Side-chain swaps in a nanobody against a DUF47 family protein

Target, a DUF47 family protein from Desulfurococcaceae: MSLWTWVSRRRREDLLKFYVEHVDYVGKVVEESKRVVDELVVGNAELVATHWNSVFELEKRADDVKRRILAELASEAFHPIDREEIVRLVLTTDDVAAYAKAWSRRAVLYLPERVPEGIGRILKEMASKVVEAVRYMKKAAEHLPKDPRSVLEIANSIESLEEEVDDLRHDVFREILKFCERSKVSSCLLLKEIMDSIENAADRCEDVADVLRGIALLGI

Starting nanobody, numbered sequentially along the chain: QVQLQESGGGLVQAGGSLRLSCAASGSFSEILATDWDRQAPGKQRELVATINIFGTTNYADSVKGRFTISRDNAKNTVYLQMNSLKPEDTAVYYCNALIMDNRDRVHFYWGQGTQVTVSS

Folding the sequences together gives this model.
Amino acid sequence: MSLWTWVSRRRREDLLKFYVEHVDYVGKVVEESKRVVDELVVGNAELVATHWNSVFELEKRADDVKRRILAELASEAFHPIDREEIVRLVLTTDDVAAYAKAWSRRAVLYLPERVPEGIGRILKEMASKVVEAVRYMKKAAEHLPKDPRSVLEIANSIESLEEEVDDLRHDVFREILKFCERSKVSSCLLLKEIMDSIENAADRCEDVADVLRGIALLGI
Amino acid sequence: QVQLQESGGGLVQAGGSLRLSCAASGSFSEILATDWDRQAPGKQRELVATINIFGTTNYADSVKGRFTISRDNAKNTVYLQMNSLKPEDTAVYYCNALIMDNRDRVHFYWGQGTQVTVSS
């Protein structure tokens, strides 16, 4: 085994460790953003604000880890194709946190209005499935070096969760349109933006699963 | 540092009117929402009226048609116009506001309250 093979392997292991840290922070952002939705639905404006402040701080920490990964990838130790795929993985993973932050900001702007119960129930369920999808993303990242075949199964689970979110989106969008007939434009637009941001986060989770699946297939 | 100051309370006869003011001062980016609550002696605090950044208002059933909440963004002040006052409206009125600071953090602030007394 050559010195270059050992050095290249160690650098890949370090990047994977940083990526696991990044997706862990992304998961924390999404979990806190889920709590923002929960408290919006309950009508607890003070807790919406508290969890928004936590989302804002956690997203900054996730961004710091992303920047560290991108700086490390600027080194000459990586094949250009591997570098491109890891950049795609990191940026797409970071987008999940960006959409979670986006739905949380819209929730703050909706205050102090109450969310109609039927809409709120579905929005909570959609956000819960994104939380679960990100937990699977972290698990897949942890399994990449030792069990790449399990990553294929985990990626399928993430895809199933995205499909469930899309189905729920169709249901809640119908309810939002009915609400729009009787609400201020700003009220229904904010609920629609929350719905869209949750769905977009789920879409990015599926995109991450596709990248992870591709990486795992190269390792088999 | 943000402070809320209520004013405009007092003693008034039934059927009269008062206008309460809630002025926000200090360093902040935006007032996202303002509520007026009230608490009568021996009773729970209750929501009276709300107004958000887009001008959307909500009122307790007991005050609909009599009270109007409004805001003046240039003065960072929210008003509660109280018409056709009843003895049952006697309470300490509190404003509270959800305010975004200049670093995108969101906090609640409470005023100290202003007494409204409606005599029969």

All structures and binding effects here are computed predictions, not measurements.

Design 1. Binder V106, in CDR3, rests against target A49, W52 and V108 and has a backbone hydrogen bond to N53. True or false: V106A binds less tightly than the starting nanobody? Prediction: False; binding is roughly equal, and the start remains the running best. Alanine keeps only the hydrogen bond, while binder F108 gains contact with target A49, perhaps offsetting the loss.

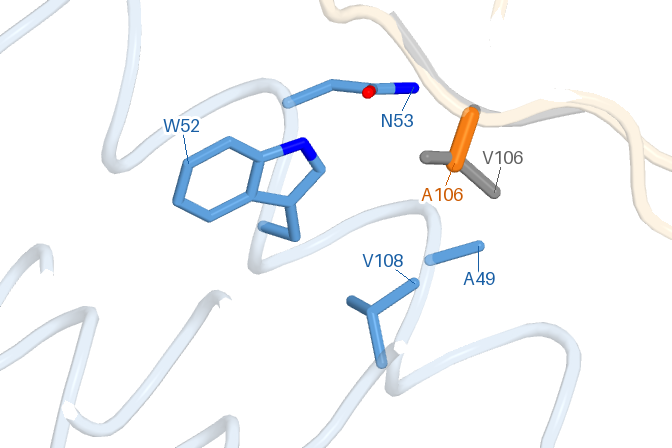
V106A beside target A49, W52, N53 and V108, with the old side chain gray, the new one orange and target residues blue. Dashes in these pictures mark polar contacts in a single prediction; some don't hold up in repeat predictions, and the text doesn't count them.

Design 2. V106I enlarges the same valine beside target A49, W52 and V108. Does this tend to improve or spoil binding? Prediction: It tends to spoil it. Isoleucine keeps the same contacts, so they do not explain the decline; room for an extra carbon may be limited.

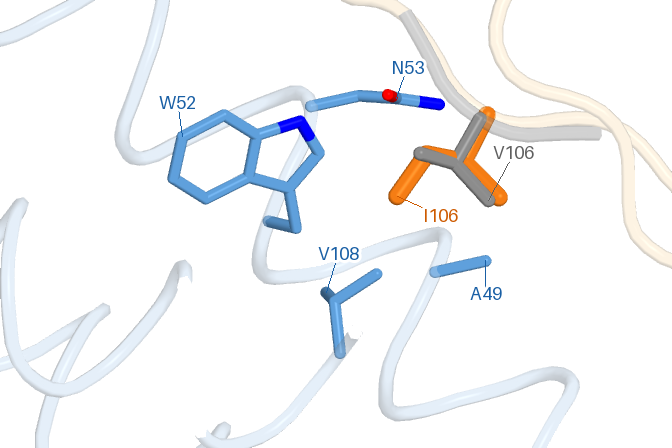
V106I with target A49, W52, N53 and V108.

Design 3. In CDR2, binder T50 touches target P112, and binder G55 grazes target K184. Does T50M/G55Q damage binding? Prediction: It doesn't; binding is stable. Both contacts persist and binder N52 settles against target P112, but neither swap is kept.

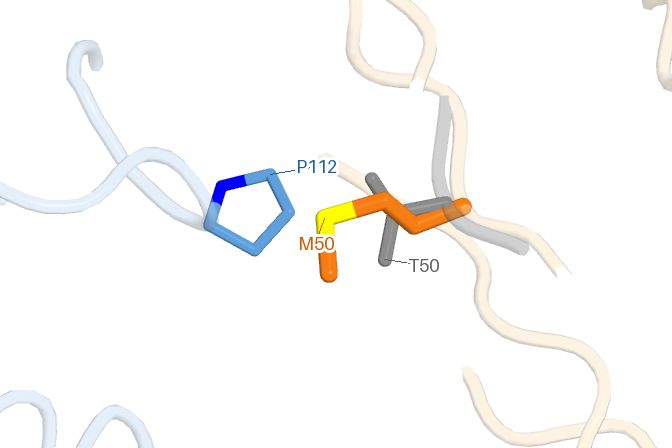
T50M with target P112.

Design 4. G55D/V106Q replaces the glycine near target K184 and the valine against target A49, W52 and V108. Is binding tighter, looser or the same? Prediction: Much looser. No reliable bound arrangement emerges. A longer, polar side chain may suit the valine's nonpolar surroundings poorly, though this design cannot separate the swaps.

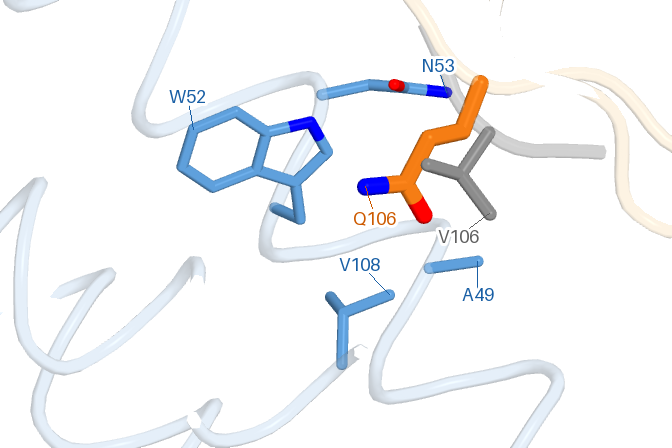
V106Q with target A49, W52, N53 and V108.

Design 5. Binder H107 only brushes target N53. True or false: H107Y binds less tightly than the running best? Prediction: False; binding is roughly equal. Tyrosine makes the same glancing contact, suggesting a peripheral position, and histidine stays.

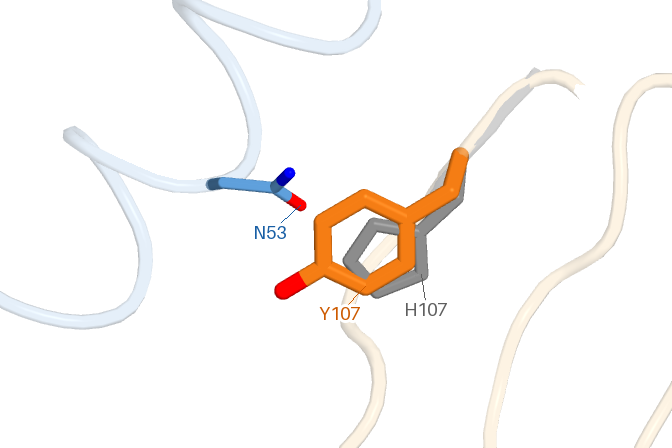
H107Y with target N53.

Design 6. G55S adds a small polar side chain where the binder skims target K184. Would you expect it to improve or spoil binding? Prediction: It seems to do neither. Serine also hardly reaches the lysine, probably leaving its hydroxyl little to do, and glycine stays.

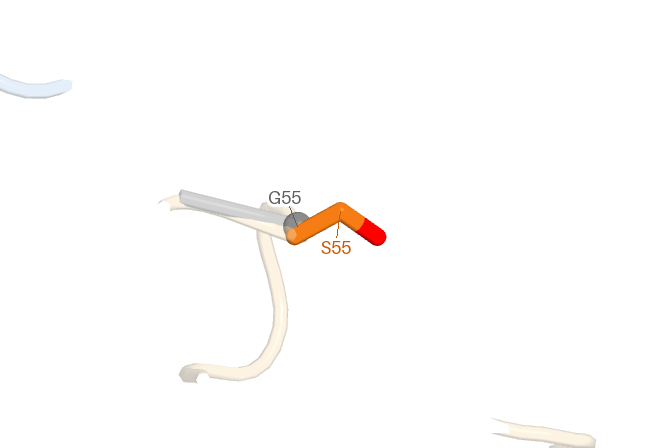
G55S, with no target residue near enough to draw.

Design 7. Binder T56, in CDR2, lies against target E113 and K184. Does T56V damage binding? Prediction: It doesn't; binding improves, and this becomes the running best. Valine touches the same residues, so the contacts alone offer no explanation. Its methyl, replacing a hydroxyl, may better suit the hydrocarbon stems of those charged side chains.

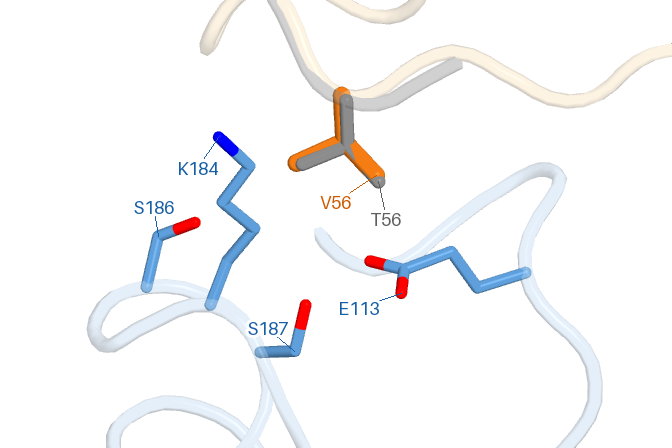
T56V with target E113, K184, S186 and S187.

Design 8. Binder F54, in CDR2, sits against target S186 and L190. What is your verdict on F54L: tighter, looser or the same? Prediction: Much looser. Leucine still meets L190 but loses S186. Hydrophobicity alone seems insufficient; the broad, flat ring probably covers this helical surface better.

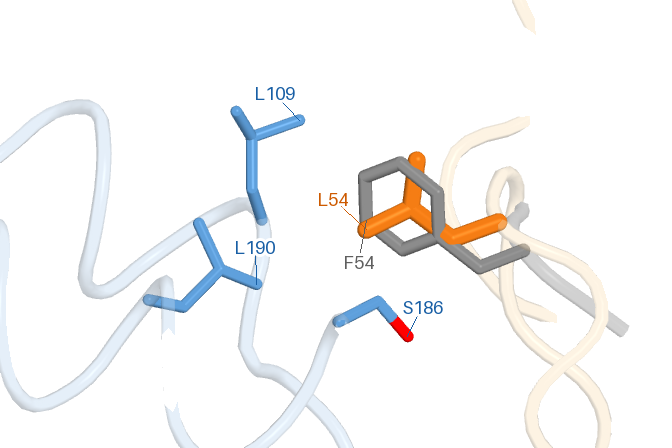
F54L with target L109, S186 and L190.

Design 9. F54M/V56I changes the ring against target S186 and L190 and the valine against target E113 and K184. True or false: this variant binds less tightly than the running best? Prediction: True, far less tightly. The nanobody cannot be placed with confidence. Losing the ring is a plausible cause, given design 8, but isoleucine's bulk may contribute.

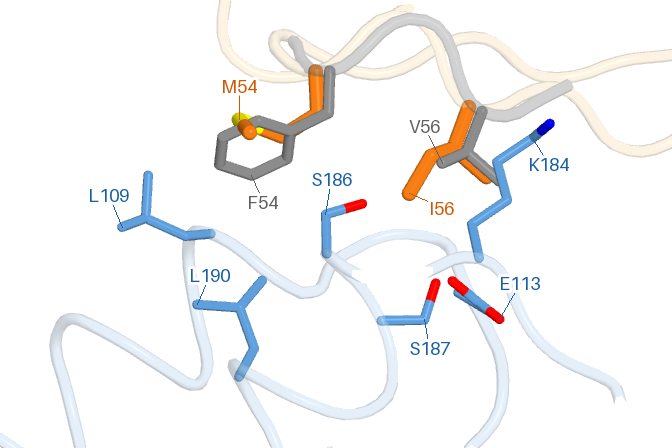
F54M/V56I with target L109, E113, K184, S186, S187 and L190.

Design 10. In the running best, V56 touches target E113 and K184, while V106 touches target A49 and W52 and hydrogen-bonds to N53. Does V56N/V106S tend to improve or spoil binding? Prediction: It spoils it badly. No dependable complex is found. Both swaps make nonpolar contact residues polar, which may be costly, but their individual shares are unknown.

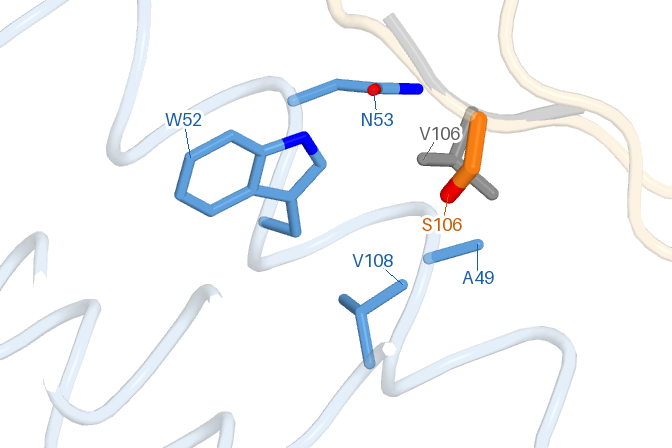
V106S, laid onto the earlier design's pose, with target A49, W52, N53 and V108.

Design 11. Binder N52, in CDR2, lightly borders the target stretch from L109 to E113. Does N52L damage binding? Prediction: It does; binding suffers greatly. The variant has no convincing placement on the target. Such faint original contacts do not explain this; asparagine might support the loop's shape, or leucine might not fit.

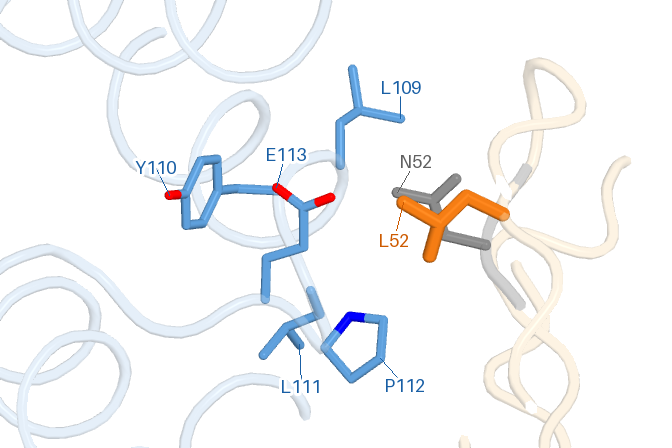
N52L with target L109, Y110, L111, P112 and E113.

Design 12. Binder A33, in CDR1, touches target P112. Does A33Y make binding tighter, looser or the same? Prediction: Much tighter, and A33Y joins T56V in the running best. Tyrosine reaches target L111 as well as P112, while binder L98 loses its contact with L111. Aromatic rings often stack well against proline, and this one probably covers nonpolar loop surface that alanine cannot reach.

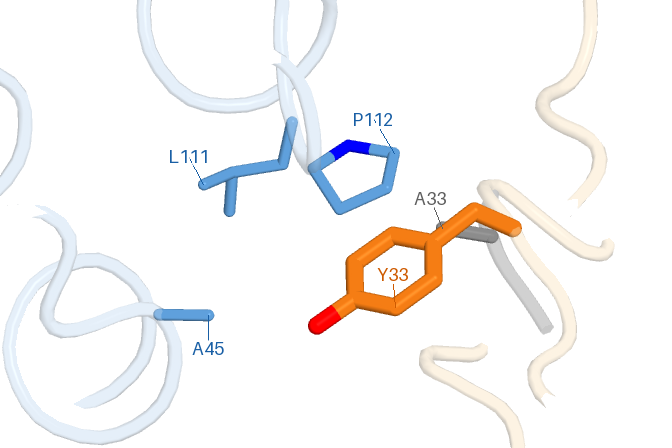
A33Y with target A45, L111 and P112.

Design 13. Binder Y33 covers target L111 and P112, and binder F108, in CDR3, meets target A45 and E46. True or false: Y33K/F108I binds less tightly than the running best? Prediction: True, far less tightly. Lysine retains tyrosine's partners, but isoleucine loses A45. Binder N52 gains contact with target P112 and a hydrogen bond to the L111 backbone. These apparently cannot make up for the lost aromatic surface, though either swap could be responsible.

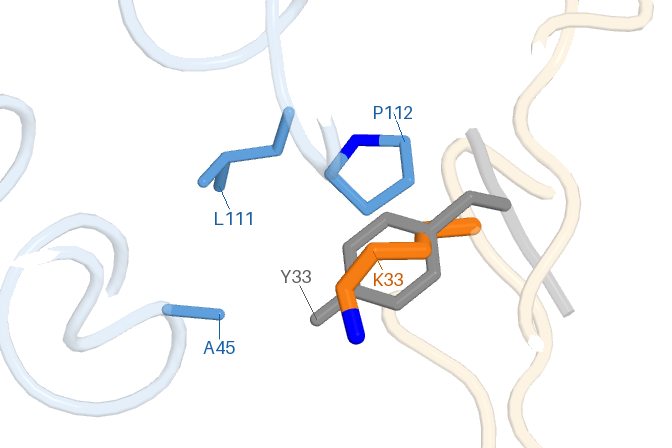
Y33K with target A45, L111 and P112.

Design 14. Binder G55 now has no consistent partner, while V106 meets target A49, W52 and, through its backbone, N53. Would G55D/V106A improve or spoil binding? Prediction: It seems to do neither, and the running best stands. Aspartate gains a backbone hydrogen bond to target K184; alanine keeps only the bond to N53. Tolerance of G55D here points toward V106Q as the problem in design 4, although the surrounding sequence has since changed.

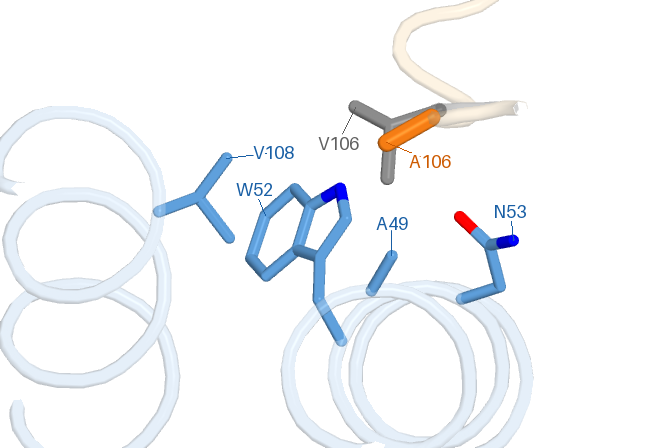
V106A with target A49, W52, N53 and V108.

Design 15. In CDR3, binder D104 touches target F56, forms a salt bridge with target R105 and has a backbone hydrogen bond to target W52. The binder's own R105 lies against target N53 and F56 and pairs with E57, close to the like-charged K60. Does D104G/R105L damage binding? Prediction: It doesn't; binding improves, and both swaps enter the running best. Glycine keeps the W52 bond, and leucine still meets N53 and F56. Binder R103 takes over the salt bridge to target E57, along with the proximity to K60. Leucine may suit the F56 ring and glycine may ease the loop's turn, but neither can be credited alone.

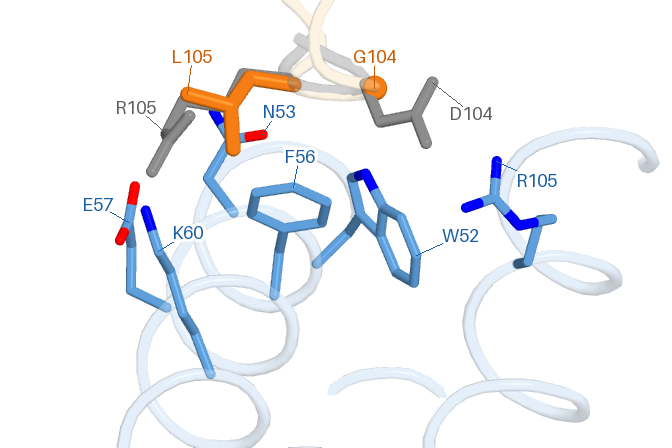
Binder D104G/R105L with target W52, N53, F56, E57, K60 and R105.

Design 16. Binder M100, in CDR3, scarcely reaches target R105. What is your verdict on M100F: tighter, looser or the same? Prediction: About the same, so methionine stays. Phenylalanine rests against target W52 and R105, but the contacts do not reveal why this brings no benefit.

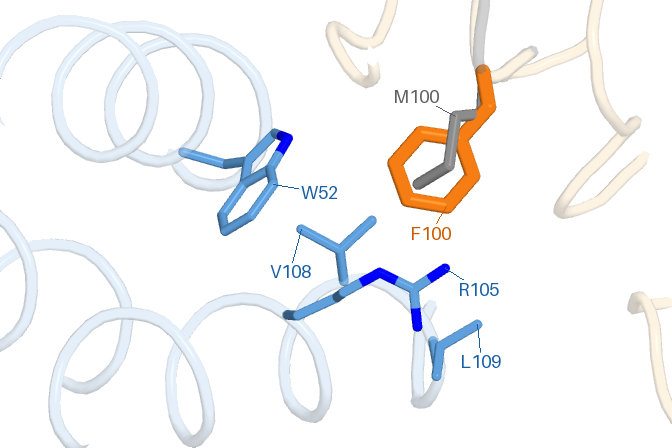
M100F with target W52, R105, V108 and L109.

The best design overall is design 15, carrying A33Y/T56V/D104G/R105L. It is predicted to bind far better than the start, with a confidently modelled interface.

Final sequence: QVQLQESGGGLVQAGGSLRLSCAASGSFSEILYTDWDRQAPGKQRELVATINIFGVTNYADSVKGRFTISRDNAKNTVYLQMNSLKPEDTAVYYCNALIMDNRGLVHFYWGQGTQVTVSS

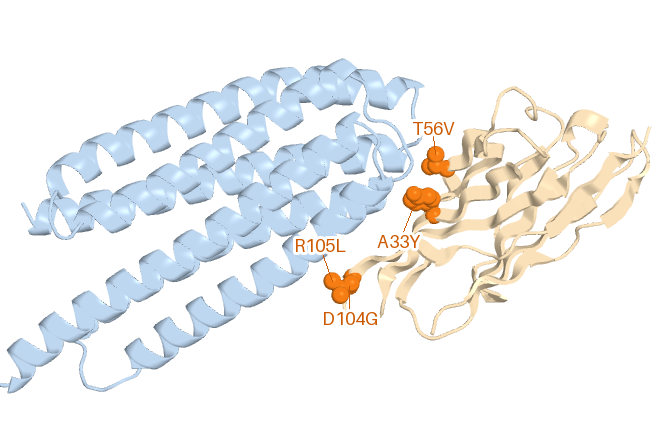
The whole final complex, with the target pale blue, the binder pale orange and side chains that differ from the start as orange spheres.

Against this target, the predictions favor well-placed aromatic and nonpolar side chains. The clearest preferences are tyrosine at binder position 33, over target L111 and P112, and phenylalanine at 54, against target S186 and L190. Valine is favored over threonine at 56, beside target E113 and K184. Binder T50 adds contact with target P112, and binder F108 covers target A45, E46 and A49, though neither position is tested alone.

In CDR3, the predictions favor G104 and L105 as a pair, with leucine against target N53 and F56 and binder R103 supplying a positive charge for target E57. Backbone hydrogen bonds link binder positions 104 and 106 to target W52 and N53, and 106 suits a small nonpolar residue, valine or alanine. The swaps tried at binder positions 50, 55, 100 and 107 offer no predicted gain.

The predictions argue against leucine at binder positions 52 or 54 and isoleucine at 106. They also suggest caution with polar residues at 56 or 106 and with removing the ring at 108, although that evidence comes only from paired swaps.